# Side-chain replacements in a nanobody against a bacterial TetR family transcriptional regulator

Target sequence: MTDKPYHHGNLRTELIEAGIDILNTEGLKGFSLRKVAAKCGVSHTAPYSHFRDIDALIMAMSEHVTNQFVESLSLFETGKANEEDAVLIIGKAYINFFKEHPPYFQFLFYHSGININLDKEDSQDYPPFAIFQKTAFDMFEKKGYKRESFPERLASLWSVVHGIVALLTNPNIKYSGDWQKVFQNIIK

Starting nanobody, numbered sequentially rather than by an antibody scheme: QVQLQESGGGVVGPGGSLRLACAFSGRTEDILAVAWFRQTPGEERDFVAAIALLTGKISYGDFVEGRFTITRDNAKNTVNLQMNFLKPEDTADYYCAAVILEEYYGLKYYWGQGTQVTVSS

Here is the predicted structure of the unmutated complex.
């Protein structure tokens, strides 16, 4: 066993990432700050300098994923929002985010407690979905679709994107092709 | 209140280089990305480059073709655009923008006042 200093420059972020992995693997019942500390190779008390309790860590995990998701969607939409295929662009951004961060998919949709209401007429409370919905609704309006059809069309679009992400993030499913191209072929 | 100020514009010959800077302040914790756009009179603004402030991921417009590099100075709230191998068609007003997610509005762009780049033979 080698004694080495843990000067990684951001222990808080390491604890958050380890927390996501442990919560995904063991669920809430098996989740503890002690296990997170052990996974990071730090003392059992080290997490308490960053997080008051387990709920503070889970909140930080949710914020960490959410902020990166928002940023990823916003970067892809920046400079592309006025293009003919804005829906294609935002859907590709959605897929790319979880391709780069597979553990975030399970955490976000199965453990974080986000609430999405597709029947809601106004903007979604969860910011990544507010971006996704706004982009989709603006395109639906440009195409002249009836407003009463927007929720069903959004649900259809999300089903395609979400389904692709569910497949690509599942370690038991092998596909060597390009999921971005699969998405494009479906919605063309 | 988000404020952005561009600098570094000027006149240069074909094949020359310029370095633009965008200093931003106000609501800096809310900014998702800082972007450069350019505009010629009578045309819509054209996307040049963007950098995400949390992750550092970068996006370029197709016409850039590797000639421009966007960077962030982490010690200063400044984003730079290094422009190399400039062509006459790069002549435009260059604008810096901060991209912020606004409730009920989606992504909103907050613009600087622009800096002129002229590439002339």

All structures and outcomes here come from computational prediction, and none has been measured in an experiment.

## CDR2 and CDR3 around target L75 and T78

The first variant combines A50I and K57S in CDR2 and is predicted to destabilize the complex greatly. I50 fits more closely against target L75 and T78 than alanine does, but S57 gives up the lysine's salt bridge to target E100. Either the lost charge pair or crowding at position 50 could be responsible. The starting design remains the baseline.

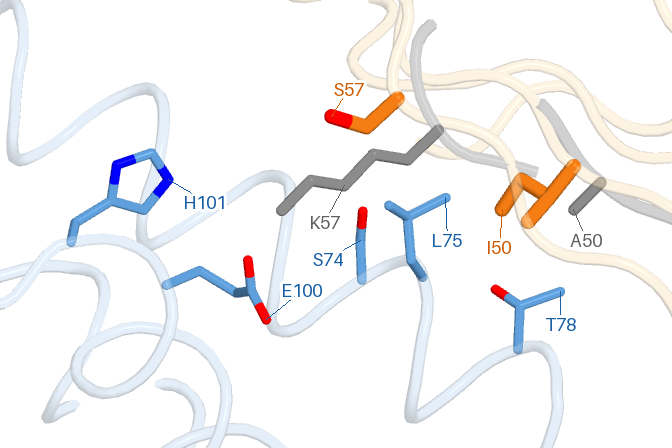
A50I and K57S near target L75, T78 and E100, with old side chains in gray, new ones in orange and target residues in blue. Here and below, any dashes link polar atoms that lie close in one sampled model; the text goes by what most predictions agree on, which may be fewer bonds.

With L107F in CDR3, predicted affinity rises. Phenylalanine keeps the leucine's contacts with target S74 and E77 and also reaches L73 and I131, suggesting that the larger ring covers more hydrophobic surface. Binder F37 and Y109 gain a contact and a hydrogen bond, respectively, with target T78. This variant becomes the baseline.

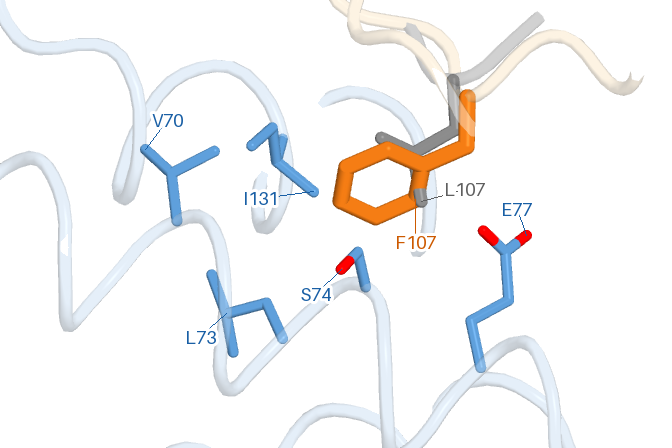
L107F beside target L73, S74, E77 and I131.

Y109I, also in CDR3, is predicted to be deleterious. Tyrosine lies against target T78 and hydrogen-bonds to it, whereas isoleucine only grazes E77. The shorter, nonpolar side chain probably lacks the reach this site needs, and Y109 stays.

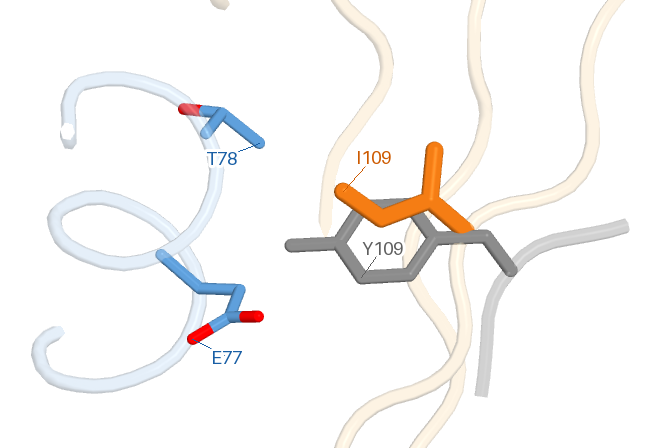
Y109I with target E77 and T78.

When A50D and S59I are made together in CDR2, the modelled interface deteriorates sharply. D50 gains a hydrogen bond to target T78 while binder Y109 loses its own, and I59 preserves the serine's contact with target L75. Placing a carboxylate against that leucine may be costly, although the two replacements are not separated. Neither is kept.

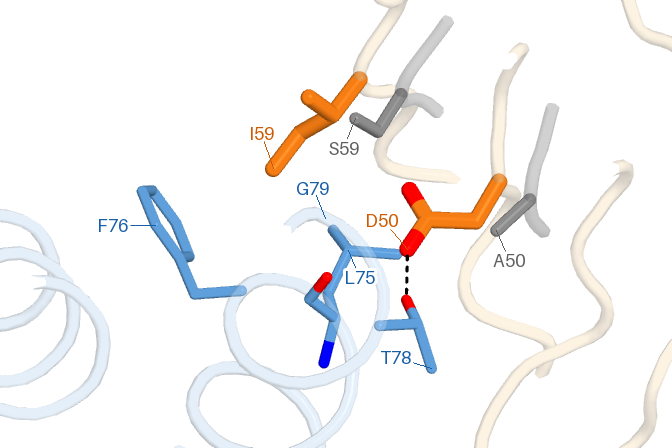
A50D and S59I near target L75, F76, T78 and G79.

The CDR2 replacement I58W is predicted to be neutral. Isoleucine has no persistent contact with the target, and even tryptophan only brushes target L75, so the position appears peripheral. The baseline is unchanged.

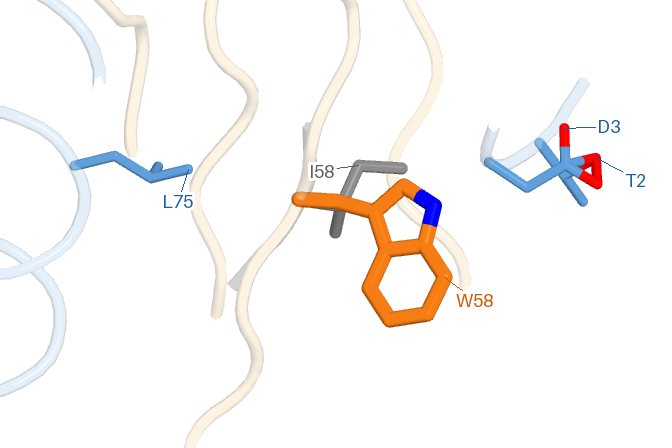
I58W with target T2, D3 and L75.

## CDR1 and CDR2 along target V70 to L75

Pairing L32R in CDR1 with L53Y in CDR2 makes predicted affinity fall steeply. L32 rests against target V70 and S74, which arginine scarcely engages. Binder position 53 hydrogen-bonds to target E71 through its backbone with either side chain. Lost nonpolar packing at position 32 is a plausible cause, but the tyrosine may contribute, and both replacements are dropped.

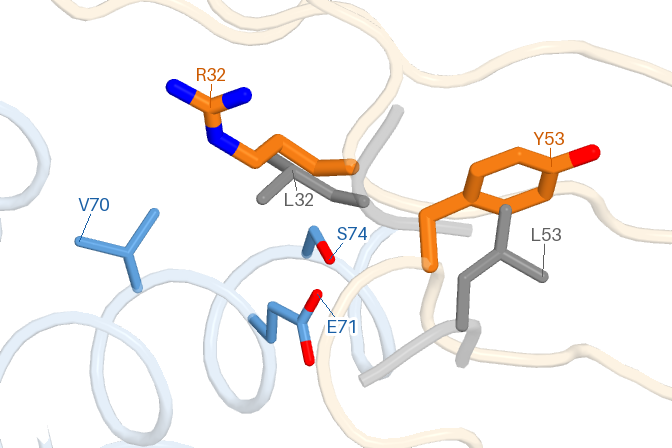
L32R and L53Y beside target V70, E71 and S74.

L32T alone is predicted to destabilize the complex. Threonine forms a hydrogen bond to target S74 but gives up the leucine's packing there and on V70. As with arginine, a polar group seems a poor substitute for hydrophobic contact, and L32 is retained.

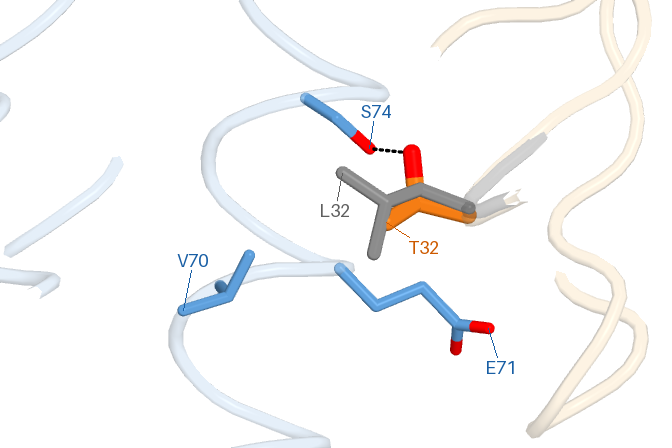
L32T beside target V70, E71 and S74.

With A52G in CDR2, the modelled interface improves. Alanine sits against target E71, while glycine only skims E71 and L75. Binder A33 gains a contact with target L75 as binder S59 loses one. The contacts alone do not explain the gain, though removing the methyl group may let the loop settle more comfortably against the helix. G52 joins the baseline.

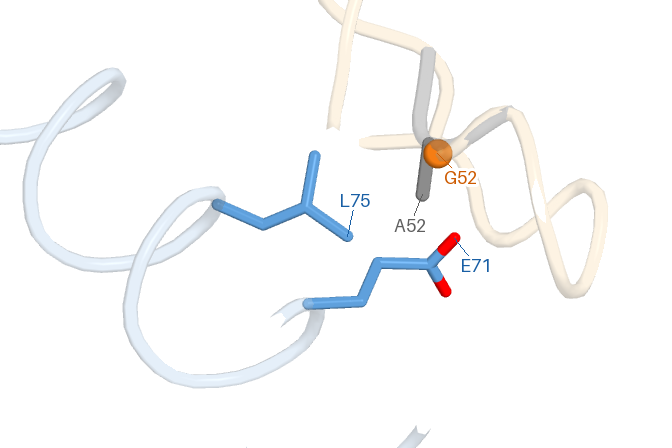
A52G with target E71 and L75.

G52F, at the same position, is predicted to be strongly deleterious. The ring contacts target E71, S74 and F76, but the nanobody shifts, and binder L32, A33 and F47 lose their respective contacts with target S74, L75 and T78. The order of glycine, then alanine, then phenylalanine suggests that there is little room here. G52 stays.

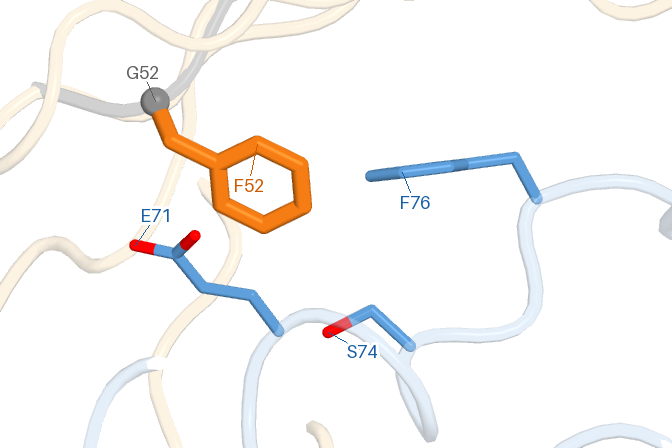
G52F near target E71, S74 and F76, with the old binder superimposed on the new pose.

## CDR2 and CDR3 across the target helices

Combining A50D in CDR2 with F107M in CDR3 is predicted to destabilize the complex severely. D50 goes beyond the alanine's faint contacts to hydrogen-bond with the backbone of target F76 and E77. The pose changes, with framework residues F37 and F47 moving from target T78 to F76, and methionine lacks the ring's contacts with target L73 and E77. Both variants containing D50 fare badly, but neither isolates it. The baseline stands.

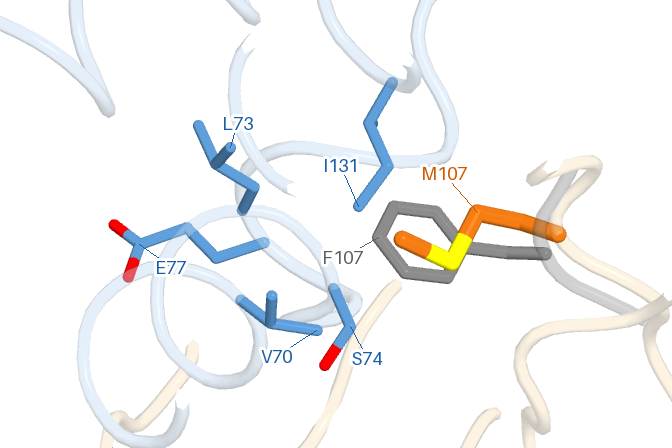
F107M among target V70, L73, S74, E77 and I131.

When F107M is paired instead with L53F in CDR2, predicted affinity again falls sharply. F53 keeps the backbone hydrogen bond to target E71, and M107 still meets target S74, E77 and I131 but not L73. A flexible methionine may fill this site less well than a ring. However, both variants with an aromatic residue at binder position 53 also do poorly, so the cause is unresolved. Neither replacement is adopted.

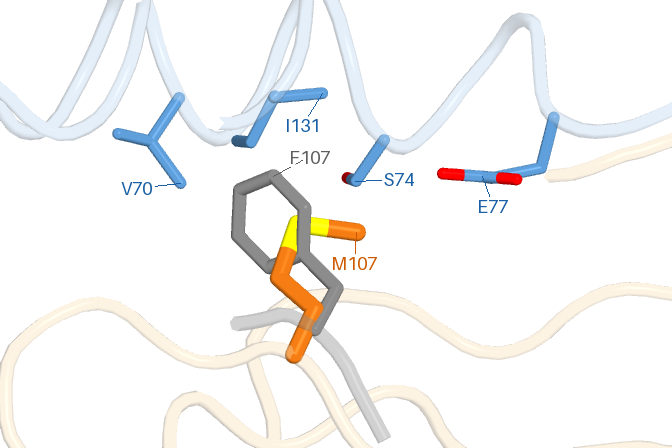
F107M near target S74, E77 and I131, with the old binder superimposed on the new pose.

With L54Y in CDR2 and V99Q in CDR3, the modelled interface deteriorates. Y54 retains the leucine's contacts and adds a hydrogen bond to target H64. Q99 hydrogen-bonds to target S74, E77 and T78, in a region where valine makes only light contact. These bonds may not repay the cost of taking polar groups out of water, and binder A33 and Y109 lose packing against target L75 and T78, respectively. The pair is discarded.

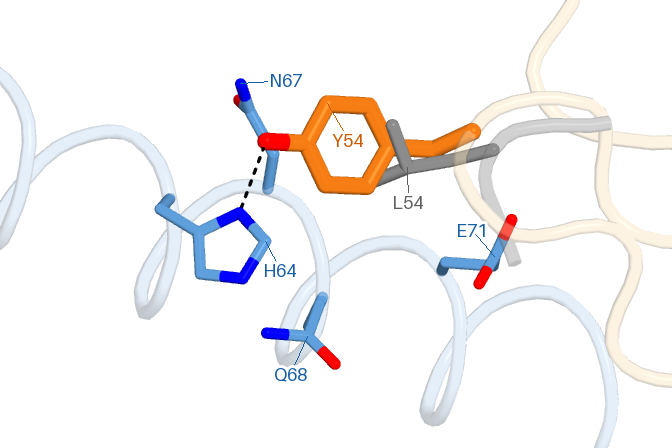
L54Y with target H64, N67, Q68 and E71.

## The loops facing target K134 and L75

Y105R in CDR3 leaves predicted affinity essentially unchanged. Tyrosine lies across target P127, A130 and I131, whereas arginine only brushes K134. A new backbone hydrogen bond from binder R45 to target N82 may compensate, or the tyrosine's packing may contribute little. The baseline keeps Y105.

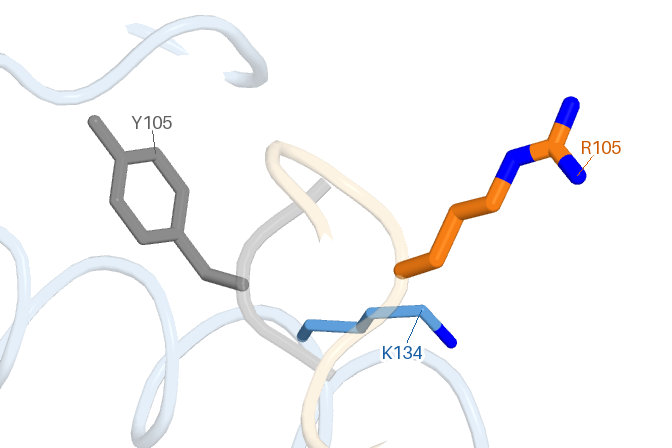
Y105R near target K134, with the old binder superimposed on the new pose.

A33V in CDR1 together with Y104D in CDR3 is predicted to be beneficial. Valine extends the alanine's contact with target L75 to S74, and aspartate replaces a glancing contact with target K134 by a salt bridge. Snugger packing and complementary charge could each help, and this variant does not distinguish them. Both replacements enter the baseline.

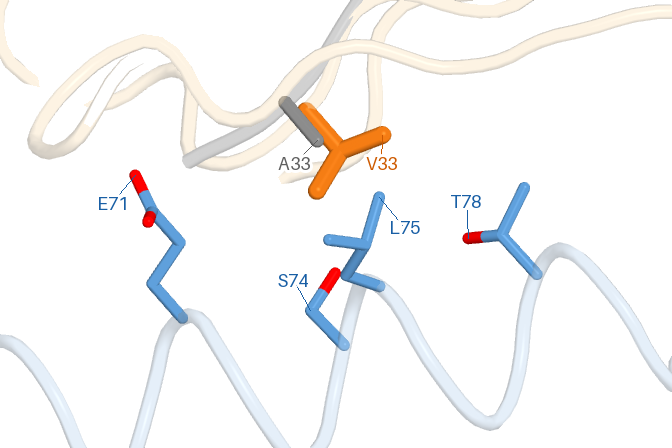
A33V beside target E71, S74, L75 and T78.

S59N in CDR2 with Y105K in CDR3 is predicted to be neutral. Asparagine hydrogen-bonds to the backbone of target L75, a residue that serine hardly reaches. K105 keeps the contact with target A130 and adds K134 but loses S123, P127 and I131, while binder Y109 loses its hydrogen bond to target T78. Gains and losses may cancel, and the variant is not carried forward.

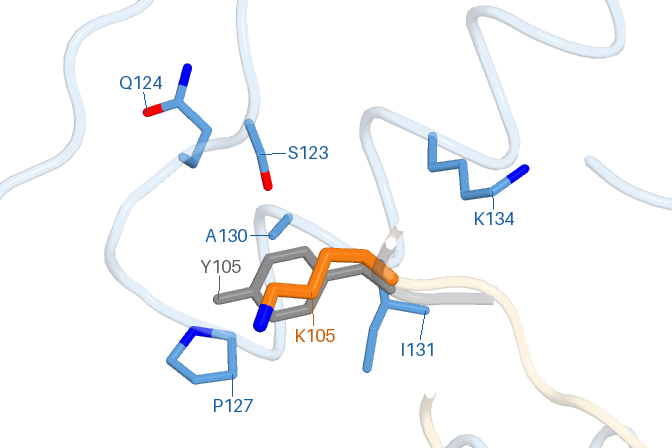
Y105K among target S123, P127, A130, I131 and K134.

With L101I and D104S in CDR3, the modelled interface holds about steady. Isoleucine contacts target I131 as leucine does, and serine stays against target K134 without the salt bridge. That charge pair therefore appears dispensable, which suggests, without proving, that A33V supplies much of the earlier gain. The baseline is unchanged.

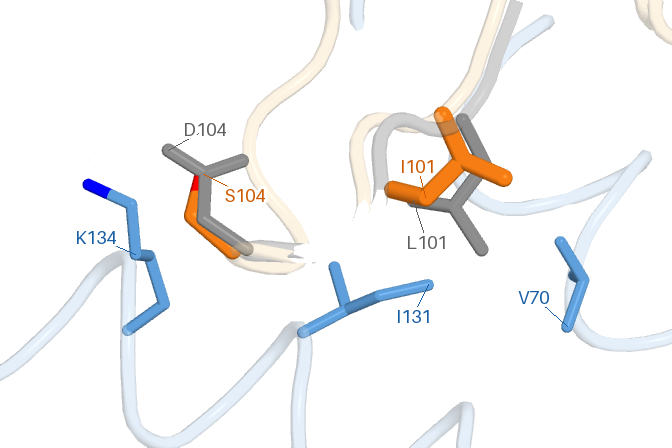
L101I and D104S with target V70, I131 and K134.

## The complete interface

The best design carries A33V, A52G, Y104D and L107F. Its interface is modelled with confidence and is predicted to be far better than that of the starting nanobody.

Final sequence: QVQLQESGGGVVGPGGSLRLACAFSGRTEDILVVAWFRQTPGEERDFVAAIGLLTGKISYGDFVEGRFTITRDNAKNTVNLQMNFLKPEDTADYYCAAVILEEDYGFKYYWGQGTQVTVSS

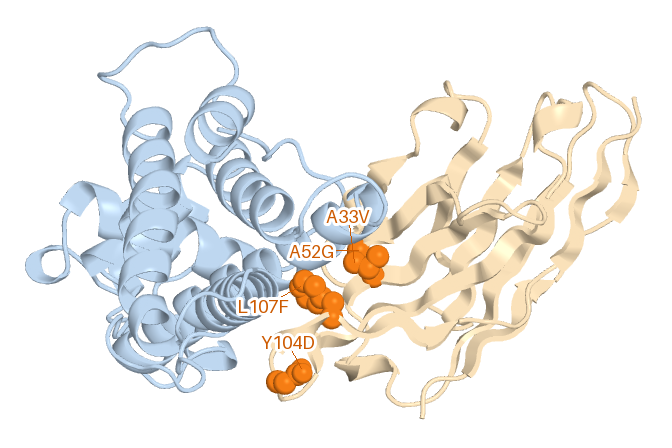
The final complex, with the target in pale blue, the binder in pale orange and side chains that differ from the start as orange spheres.

The predictions favor a binder that covers the target helix from V70 to T78 with well-fitted hydrophobic side chains. Single replacements give the clearest evidence. They support leucine at binder position 32 against target V70 and S74, phenylalanine at 107 spanning target L73 and I131, tyrosine at 109 reaching target T78, and glycine at 52 where space seems tight. Valine at 33 and aspartate at 104 are favored as a pair, although the charge appears optional.

Polar contacts flank this patch. Target E71 hydrogen-bonds to the backbone of binder residues 53 to 55 and to the T55 side chain, and target E100 pairs with binder K57. These persist in the best design, as does the packing of framework F37 and F47 against target T78, though their individual contributions are untested. Binder positions 58, 59, 101, 104 and 105 each tolerate at least one alternative.

The predictions disfavor bulk at binder position 52, a polar residue at 32 and isoleucine at 109. Less certainly, because the evidence comes from paired replacements, they also disfavor isoleucine or aspartate at 50, aromatic residues at 53, loss of K57 and methionine at 107. On this surface, extra hydrogen bonds bring no predicted gain when they come at the expense of existing packing.